# Changing a minibinder against an Atribacterota protein

The target is the NADH:ubiquinone oxidoreductase 30kDa subunit domain-containing protein from Atribacterota.

Target sequence: MEYMKPDEIVELFKKKLKKSAIIDNKIETKTAGIKKNSYNIIRLQINSEDLKDAVKLLSTLHFPHLAIISGNDVGEEIELIYHFSIYYGEKFKEISIDLVIHLSKEDLRIPTITDLIPGAQVTEREMKEMMGIIFEGLPDLPNLFLPRDFSKNIYPFRKDEKGIYPLSENGNYVGNNIVKKEEVKKVE

Starting binder, the first baseline: HYYYYYEELKKLFKNIIGKTIDSEEDVLFFSVAVDHILIQKKTGEDNESLKKQVGVLVQAAMERFKITFDEFQDVLDKALKIYGLFDFLQ

Predicted complex (target, then binder):
């Protein structure tokens, strides 16, 4: 299997995906560790409808390792980041591939990738529970992270009215006491 | 990928906490929490949102596994050392 450099990977994605698929791209080179080894992070912002095609294309280079899907509440949208890596079995060749997707809070649907990356299920379940993302094709499984009787309309990673707030007196989404936002909002 | 260290994570939890992680879901839960922290450290991102998210996951872990913050932190510190050394030496 032929190693492809980060800039060549970006050009491949621009060439093989639809012209509108890549909204933005960036390559960072970082150094880490005692030996000052360098590694590369490719960040590609794509549309949600292009996610599966992007993962399929990535898989033609190397079977990708998905660490997690992270989510960030940025106001009117939720930013999802799929943290992939390739070439992870060879010393100093690993490349991180971050697929960045913005979803409007009015339409939080995105296809599951569990048919391509089976290990994605647990991190998709996390984003469903914590952000309210709808992964089309993901089974309706019981809560894994939150208690099974946790409120269906509270999403702890959100910054809006559906999120949770710490209560300064109680200390407060901490320990056994994840506090619902509705209880806090009654003070207003 | 953290399930390359699946058995190591189980050993760490048993050795430090004295409880067994028997279910695959328990191991996956714990592994996701570790991966959130590793991604935060690897990117160097200082993000208040990410700190909140890690805090929520830690609290959910303490509730699920009936452990103290110090117990969870000890397992995390050792897991991060293993992951950090592995990534570092690759």
């Amino acid at each position: 299997m032929e190693y492809m450099k980060p800039d060549e990977i970006v050009e491949l994605f621009k060439k093989k995906l639809k012209k509108s698929a890549i909204i933005d791209n960036k390559i960072e080179t970082k150094t880490a560790g005692i030996k000052k080894n360098s590694y590369n992070i490719i960040r590609l912002q794509i549309n949600s409808e292009d996610l599966k095609d992007a993962v399929k294309l990535l898989s033609t280079l190397h079977f990708p390792h998905l660490a997690i899907i992270s989510g960030n509440d940025v106001g009117e949208e939720i930013e999802l980041i799929y943290h992939f890596s390739i070439y992870y079995g060879e010393k100093f060749k690993e490349i991180s591939i971050d697929l960045v997707i913005h979803l409007s809070k009015e339409d939080l649907r995105i296809p599951t990738i569990t048919d391509l990356i089976p290990g994605a299920q647990v991190t998709e379940r996390e984003m469903k529970e914590m952000m309210g993302i709808i992964f089309e094709g993901l089974p309706d499984l019981p809560n894994l992270f939150l208690p099974r009787d946790f409120s269906k309309n509270i999403y702890p990673f959100r910054k809006d009215e559906k999120g949770i707030y710490p209560l300064s007196e109680n200390g407060n989404y901490v320990g056994n006491n994840i506090v619902k936002k509705e209880e806090v909002k009654k003070v207003e | 990928h953290y399930y390359y260290y699946y058995e190591e994570l189980k050993k760490l939890f048993k050795n430090i906490i004295g409880k067994t992680i028997d279910s695959e879901e328990d191991v996956l839960f714990f592994s996701v929490a570790v991966d959130h922290i590793l991604i935060q450290k690897k990117t160097g991102e200082d993000n208040e949102s990410l700190k909140k998210q890690v805090g929520v996951l830690v609290q959910a872990a303490m509730e699920r596994f009936k452990i103290t913050f110090d117990e969870f932190q000890d397992v995390l510190d050792k897991a991060l050392k293993i992951y950090g050394l592995f990534d570092f030496l690759q």

All structures and shifts in binding here are computed predictions, not measurements.

## Mutant 1

Is Val32→Asn + Lys52→Arg + Gln59→Lys predicted to compromise binding?

No, it stays about level, and the baseline stands. Binder Asn32 keeps valine's contacts with target Val122 and Phe145 and adds a hydrogen bond to target Glu126. Binder Arg52 bonds to the target backbone at Pro156 and Arg158 instead of Arg158 and Ile164, while binder Lys59 loses target Tyr173. Gains and losses may cancel.

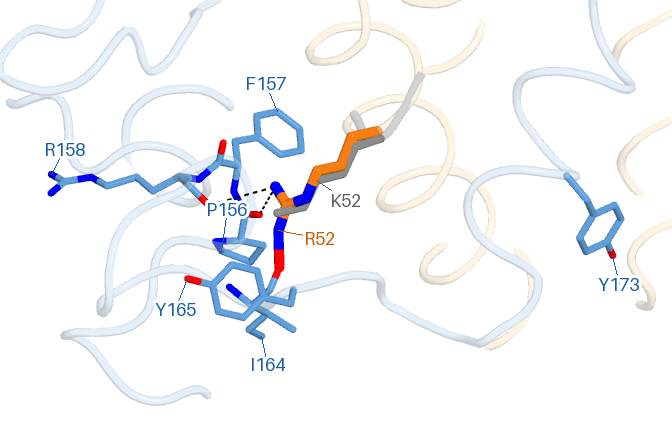
Lys52→Arg, old side chain gray and new orange, with target residues including Pro156, Arg158 and Ile164 in blue. The close-ups each come from a single predicted structure, whose polar contacts are dashed; only those that persist from model to model count as bonds in the text.

## Mutant 2

Is Lys42→Phe predicted to improve on the baseline?

No, the two are roughly equal, and lysine stays. It rests against target Tyr39 and hydrogen-bonds to target Ser96, whereas phenylalanine finds no lasting partner. The binder shifts, bringing its Val32 against target Thr123 and its His36 against target Phe157, which may compensate.

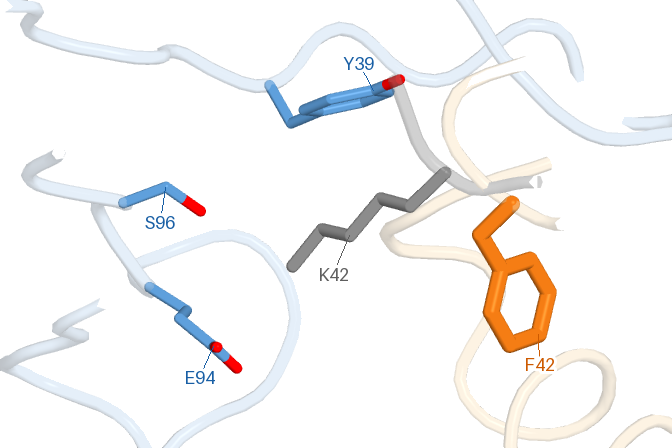
Lys42→Phe with target Tyr39, Glu94 and Ser96.

## Mutant 3

If Phe88→Asn is made, does predicted binding suffer?

No, it holds steady, and the baseline is kept. In the binder's tail, Phe88 lies against target Gly33 and Ile34, its backbone bonding to target Asn37. Asparagine only grazes target Lys36, suggesting that those tail contacts are dispensable here.

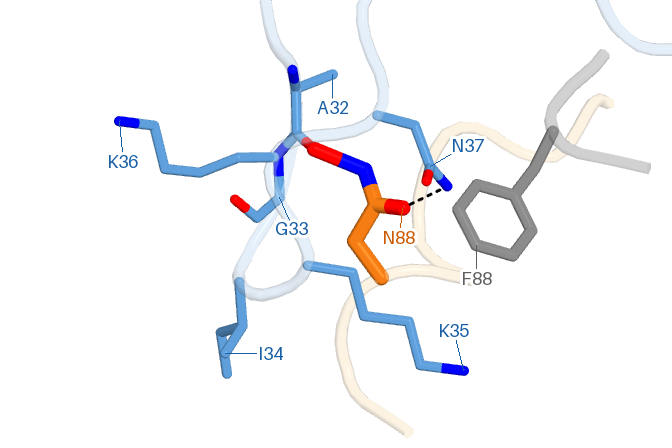
Phe88→Asn, the old binder overlaid on the new pose, with target Ala32 through Asn37.

## Mutant 4

Is Glu25→Phe + Ile39→Val + Lys42→Asn a stronger or weaker predicted binder than the baseline?

Far weaker, and it is discarded. In the baseline, binder Glu25 forms a salt bridge with target Arg125, binder Ile39 sits against target Ile68 and His83, and binder Lys42 bonds to target Ser96. The mutant cannot be placed reliably on the target, so its contacts cannot explain the loss or single out a change.

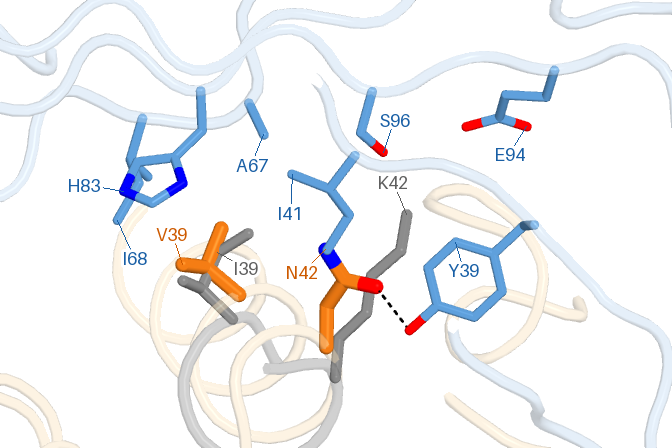
Ile39→Val + Lys42→Asn with target residues including Tyr39, Ile68, His83 and Ser96.

## Mutant 5

Does Gln53→Ala leave modelled binding intact?

Yes, essentially untouched, and the change is not adopted. Alanine, in the binder's third helix, still meets target Phe157 but loses glutamine's hydrogen bond to the backbone of target Gly71. New packing in the shifted pose, binder Ser49 on target Asn72 and binder Lys52 on target Phe157, may offset that.

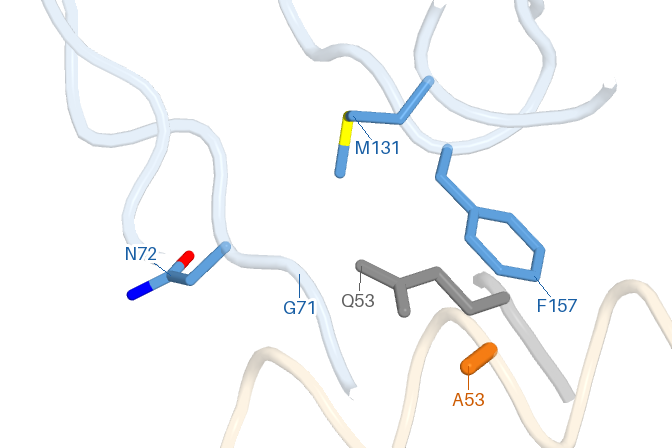
Gln53→Ala with target Gly71, Asn72, Met131 and Phe157.

## Mutant 6

Assume Glu25→Gln is introduced. Is binding predicted to drop?

Yes, it drops, so glutamate stays. At this site in the binder's second helix, glutamine preserves the contact with target Leu144, but the salt bridge to target Arg125 goes and the binder moves. The two side chains are similar in size, which points to the negative charge as the useful feature.

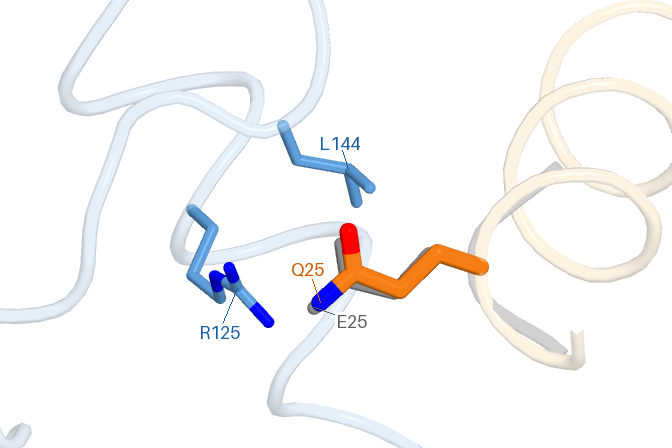
Glu25→Gln with target Arg125 and Leu144.

## Mutant 7

Does Ala60→Leu compromise predicted binding?

No, it strengthens it, and this mutant becomes the baseline. Alanine, in the binder's third helix, hardly reaches target Phe145, while leucine extends to target Leu146 and Ile178. Covering these hydrophobic side chains probably outweighs the losses elsewhere: binder Glu25's salt bridge to target Arg125 and binder Val56's contact with target Met130.

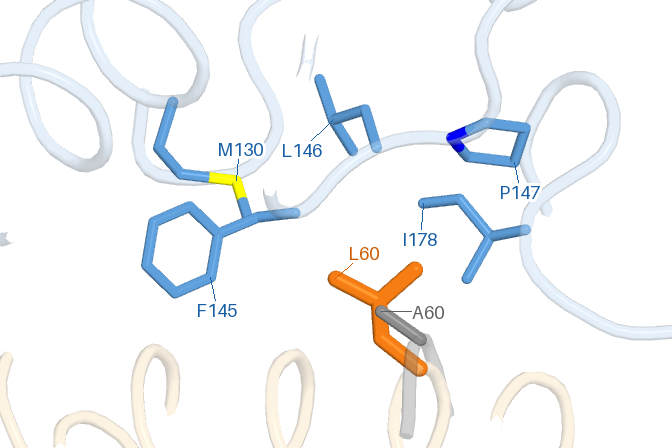
Ala60→Leu with target residues including Phe145, Leu146 and Ile178.

## Mutant 8

Is Glu25→Arg + Asp35→Asn + Leu89→Arg expected to be an improvement on the baseline?

No, it is a step backward and is set aside. Binder Arg25 adds hydrogen bonds to the target backbone at Asn143 and Leu146, as binder Asn35 does at target Ala67. Binder Arg89 forms a salt bridge with target Glu94, where leucine only brushed target Lys91. However, Arg25 also sits near the positive target Arg148. Repulsion may outweigh the new bonds, though no change is tested alone.

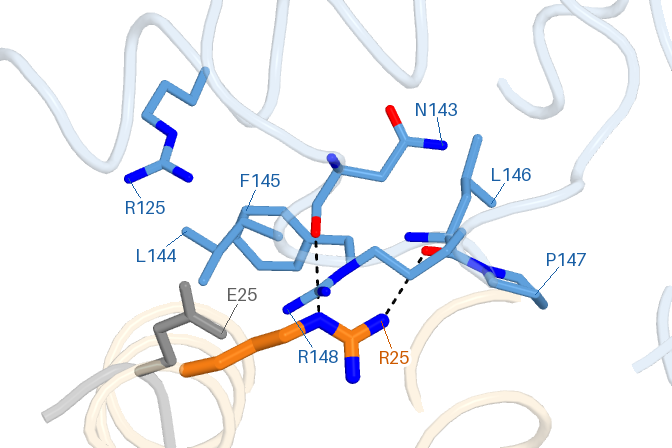
Glu25→Arg with target Arg125 and Asn143 through Arg148.

## Mutant 9

With Ile39→Trp + Val56→Leu + Met62→Gln, would computed binding suffer?

Yes, it would, and the baseline stands. Binder Trp39 meets target Ala67, Ile68 and His83, just as isoleucine does. Binder Leu56 keeps target Phe157 and adds target Pro156, while binder position 62 has no stable partner either way. The contacts do not explain the loss, although the shifted pose could reflect excess bulk.

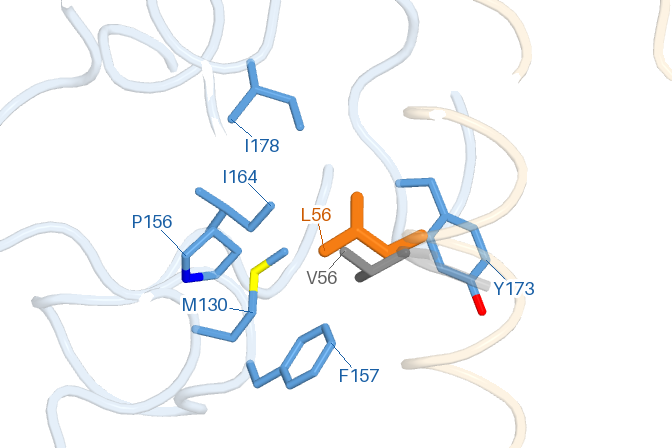
Val56→Leu with target residues including Met130, Pro156 and Phe157.

## Mutant 10

Is Thr43→Phe + Met62→Phe + Phe88→Leu predicted to bind more strongly or more weakly than the baseline?

More weakly, so it is dropped. Binder position 43 trades a backbone hydrogen bond to target Lys30 for packing against target His83, and binder position 62 remains unengaged. Binder Leu88 loses phenylalanine's contacts with target Ala32 and Tyr39. As the pose moves, binder His36 packs against target Phe157 instead of Glu126. Any of these losses could contribute.

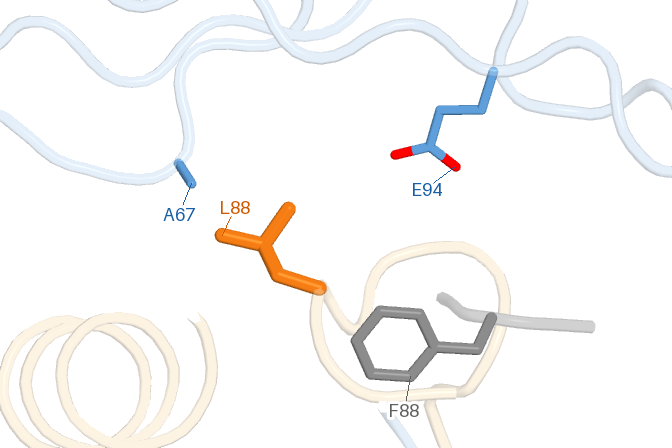
Phe88→Leu, the old binder overlaid on the new pose, with target Ala67 and Glu94.

## Mutant 11

Does Glu25→Leu + Ile39→Thr + Phe88→Tyr leave predicted binding intact?

No, it impairs it, and the baseline remains. Binder Leu25 still touches target Leu144. Binder Thr39 keeps target Ile68 and His83 but loses Ala67, and binder Tyr88 lets go of target Ala32 and Tyr39. Removing the acid at binder position 25 is a plausible cost, as in mutant 6, but so is placing polar threonine on a largely hydrophobic patch.

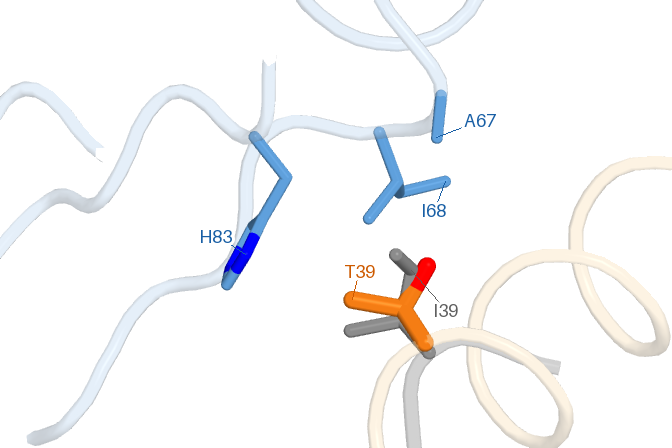
Ile39→Thr with target Ala67, Ile68 and His83.

## Mutant 12

Suppose Ala61→Gly is introduced. Is binding predicted to fall?

No, it is predicted to rise, and Gly61 joins Leu60 in the baseline. Neither alanine nor glycine holds a target contact at this third-helix site, so the effect appears indirect. The binder resettles, its Glu25 regaining the salt bridge to target Arg125 and its Lys42 gaining a hydrogen bond to target His83 and a salt bridge to target Asp98. Removing a methyl group may allow this fit, despite glycine's usual cost to helix stability.

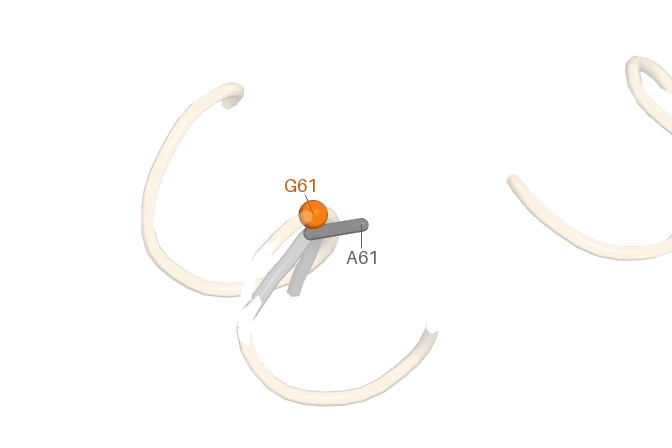
Ala61→Gly, with no target residue near enough to draw.

## Mutant 13

Is Thr43→His + Gln53→Ala + Glu63→Lys expected to compromise binding?

No, it is about the same, and the changes are not carried forward. Where binder Thr43 only skims target Lys30, histidine bonds to it through the backbone, lies against target Ile41 and His83, and hydrogen-bonds to target Asp98. Binder Ala53 again loses the bond to target Gly71, and binder Lys63 scarcely reaches the target. Binder Glu25's salt bridge and binder Asp35's contact with target Ile68 also go, perhaps balancing the gains.

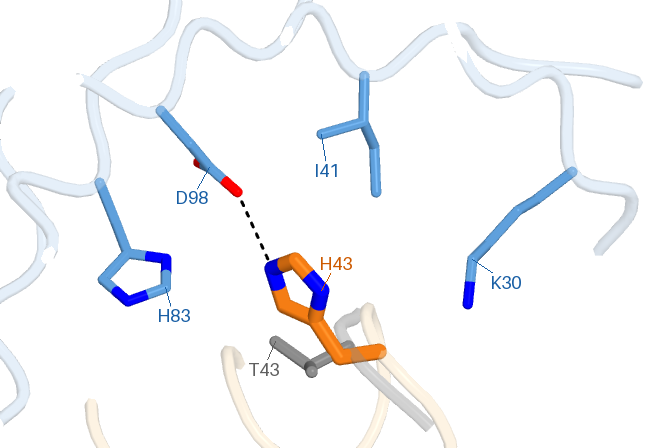
Thr43→His with target Lys30, Ile41, His83 and Asp98.

## Mutant 14

Is Gln59→Ala a predicted improvement on the baseline?

No, it is roughly equal, and glutamine stays. Alanine gives up the packing against target Tyr173 and only brushes target Gly175 and Ile178. Mutant 1 loses the same contact without a net cost, suggesting that it contributes little.

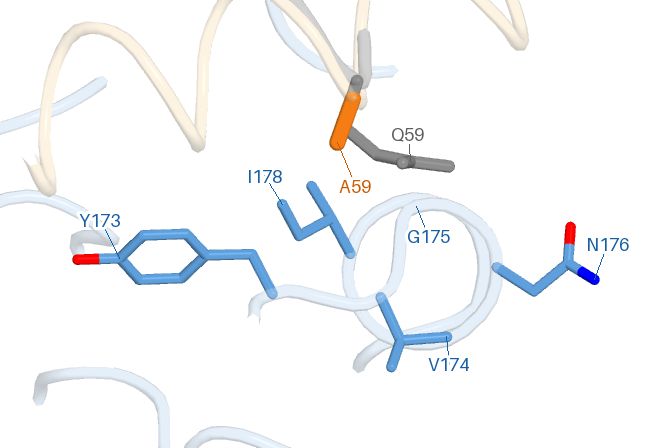
Gln59→Ala with target residues including Tyr173, Gly175 and Ile178.

## Mutant 15

If Glu25→Asp + Glu63→Lys + Phe69→Lys is made, does predicted binding suffer?

No, it improves, and all three changes enter the baseline. Binder Asp25 keeps the negative charge and the contact with target Leu144, but lacks the salt bridge to target Arg125. Binder positions 63 and 69 have no lasting target contact before or after. The contacts do not account for the gain, and no single change can be credited.

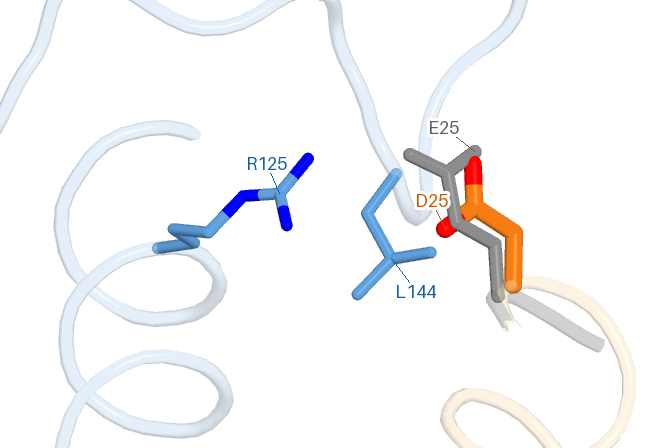
Glu25→Asp with target Arg125 and Leu144.

## What the predictions favor

The best design is mutant 15, carrying Glu25→Asp + Ala60→Leu + Ala61→Gly + Glu63→Lys + Phe69→Lys. It is predicted to bind far better than the start, with a confidently modelled interface.

Final sequence: HYYYYYEELKKLFKNIIGKTIDSEDDVLFFSVAVDHILIQKKTGEDNESLKKQVGVLVQLGMKRFKITKDEFQDVLDKALKIYGLFDFLQ

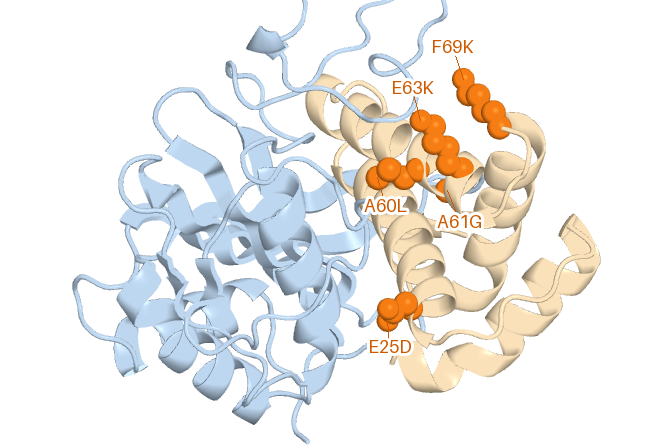
The final complex, target pale blue and binder pale orange, with side chains that differ from the start as orange spheres.

The predictions favor a largely hydrophobic face on the binder's second and third helices. Binder Phe29 and Val32 cover target Phe145, binder Ile39 covers target Ala67, Ile68 and His83, and binder Val56 and Leu57 meet target Phe157. Leucine at binder position 60, reaching target Leu146, helps as a single change, as does glycine beside it at 61.

Polar contacts surround this face: binder His36 with target Glu126, binder Lys42 with target His83 and Asp98, and binder Arg64 with the backbone of target Leu144. Binder position 25 appears to want an acid, even without a direct salt bridge. Binder Gln53 and Gln59 each tolerate alanine.

The predictions argue against a neutral or positive residue at binder position 25. They also suggest keeping binder Ile39, though its replacements occur only alongside other changes. Extra hydrogen bonds are no guarantee of better predicted binding, especially when like charges end up close together.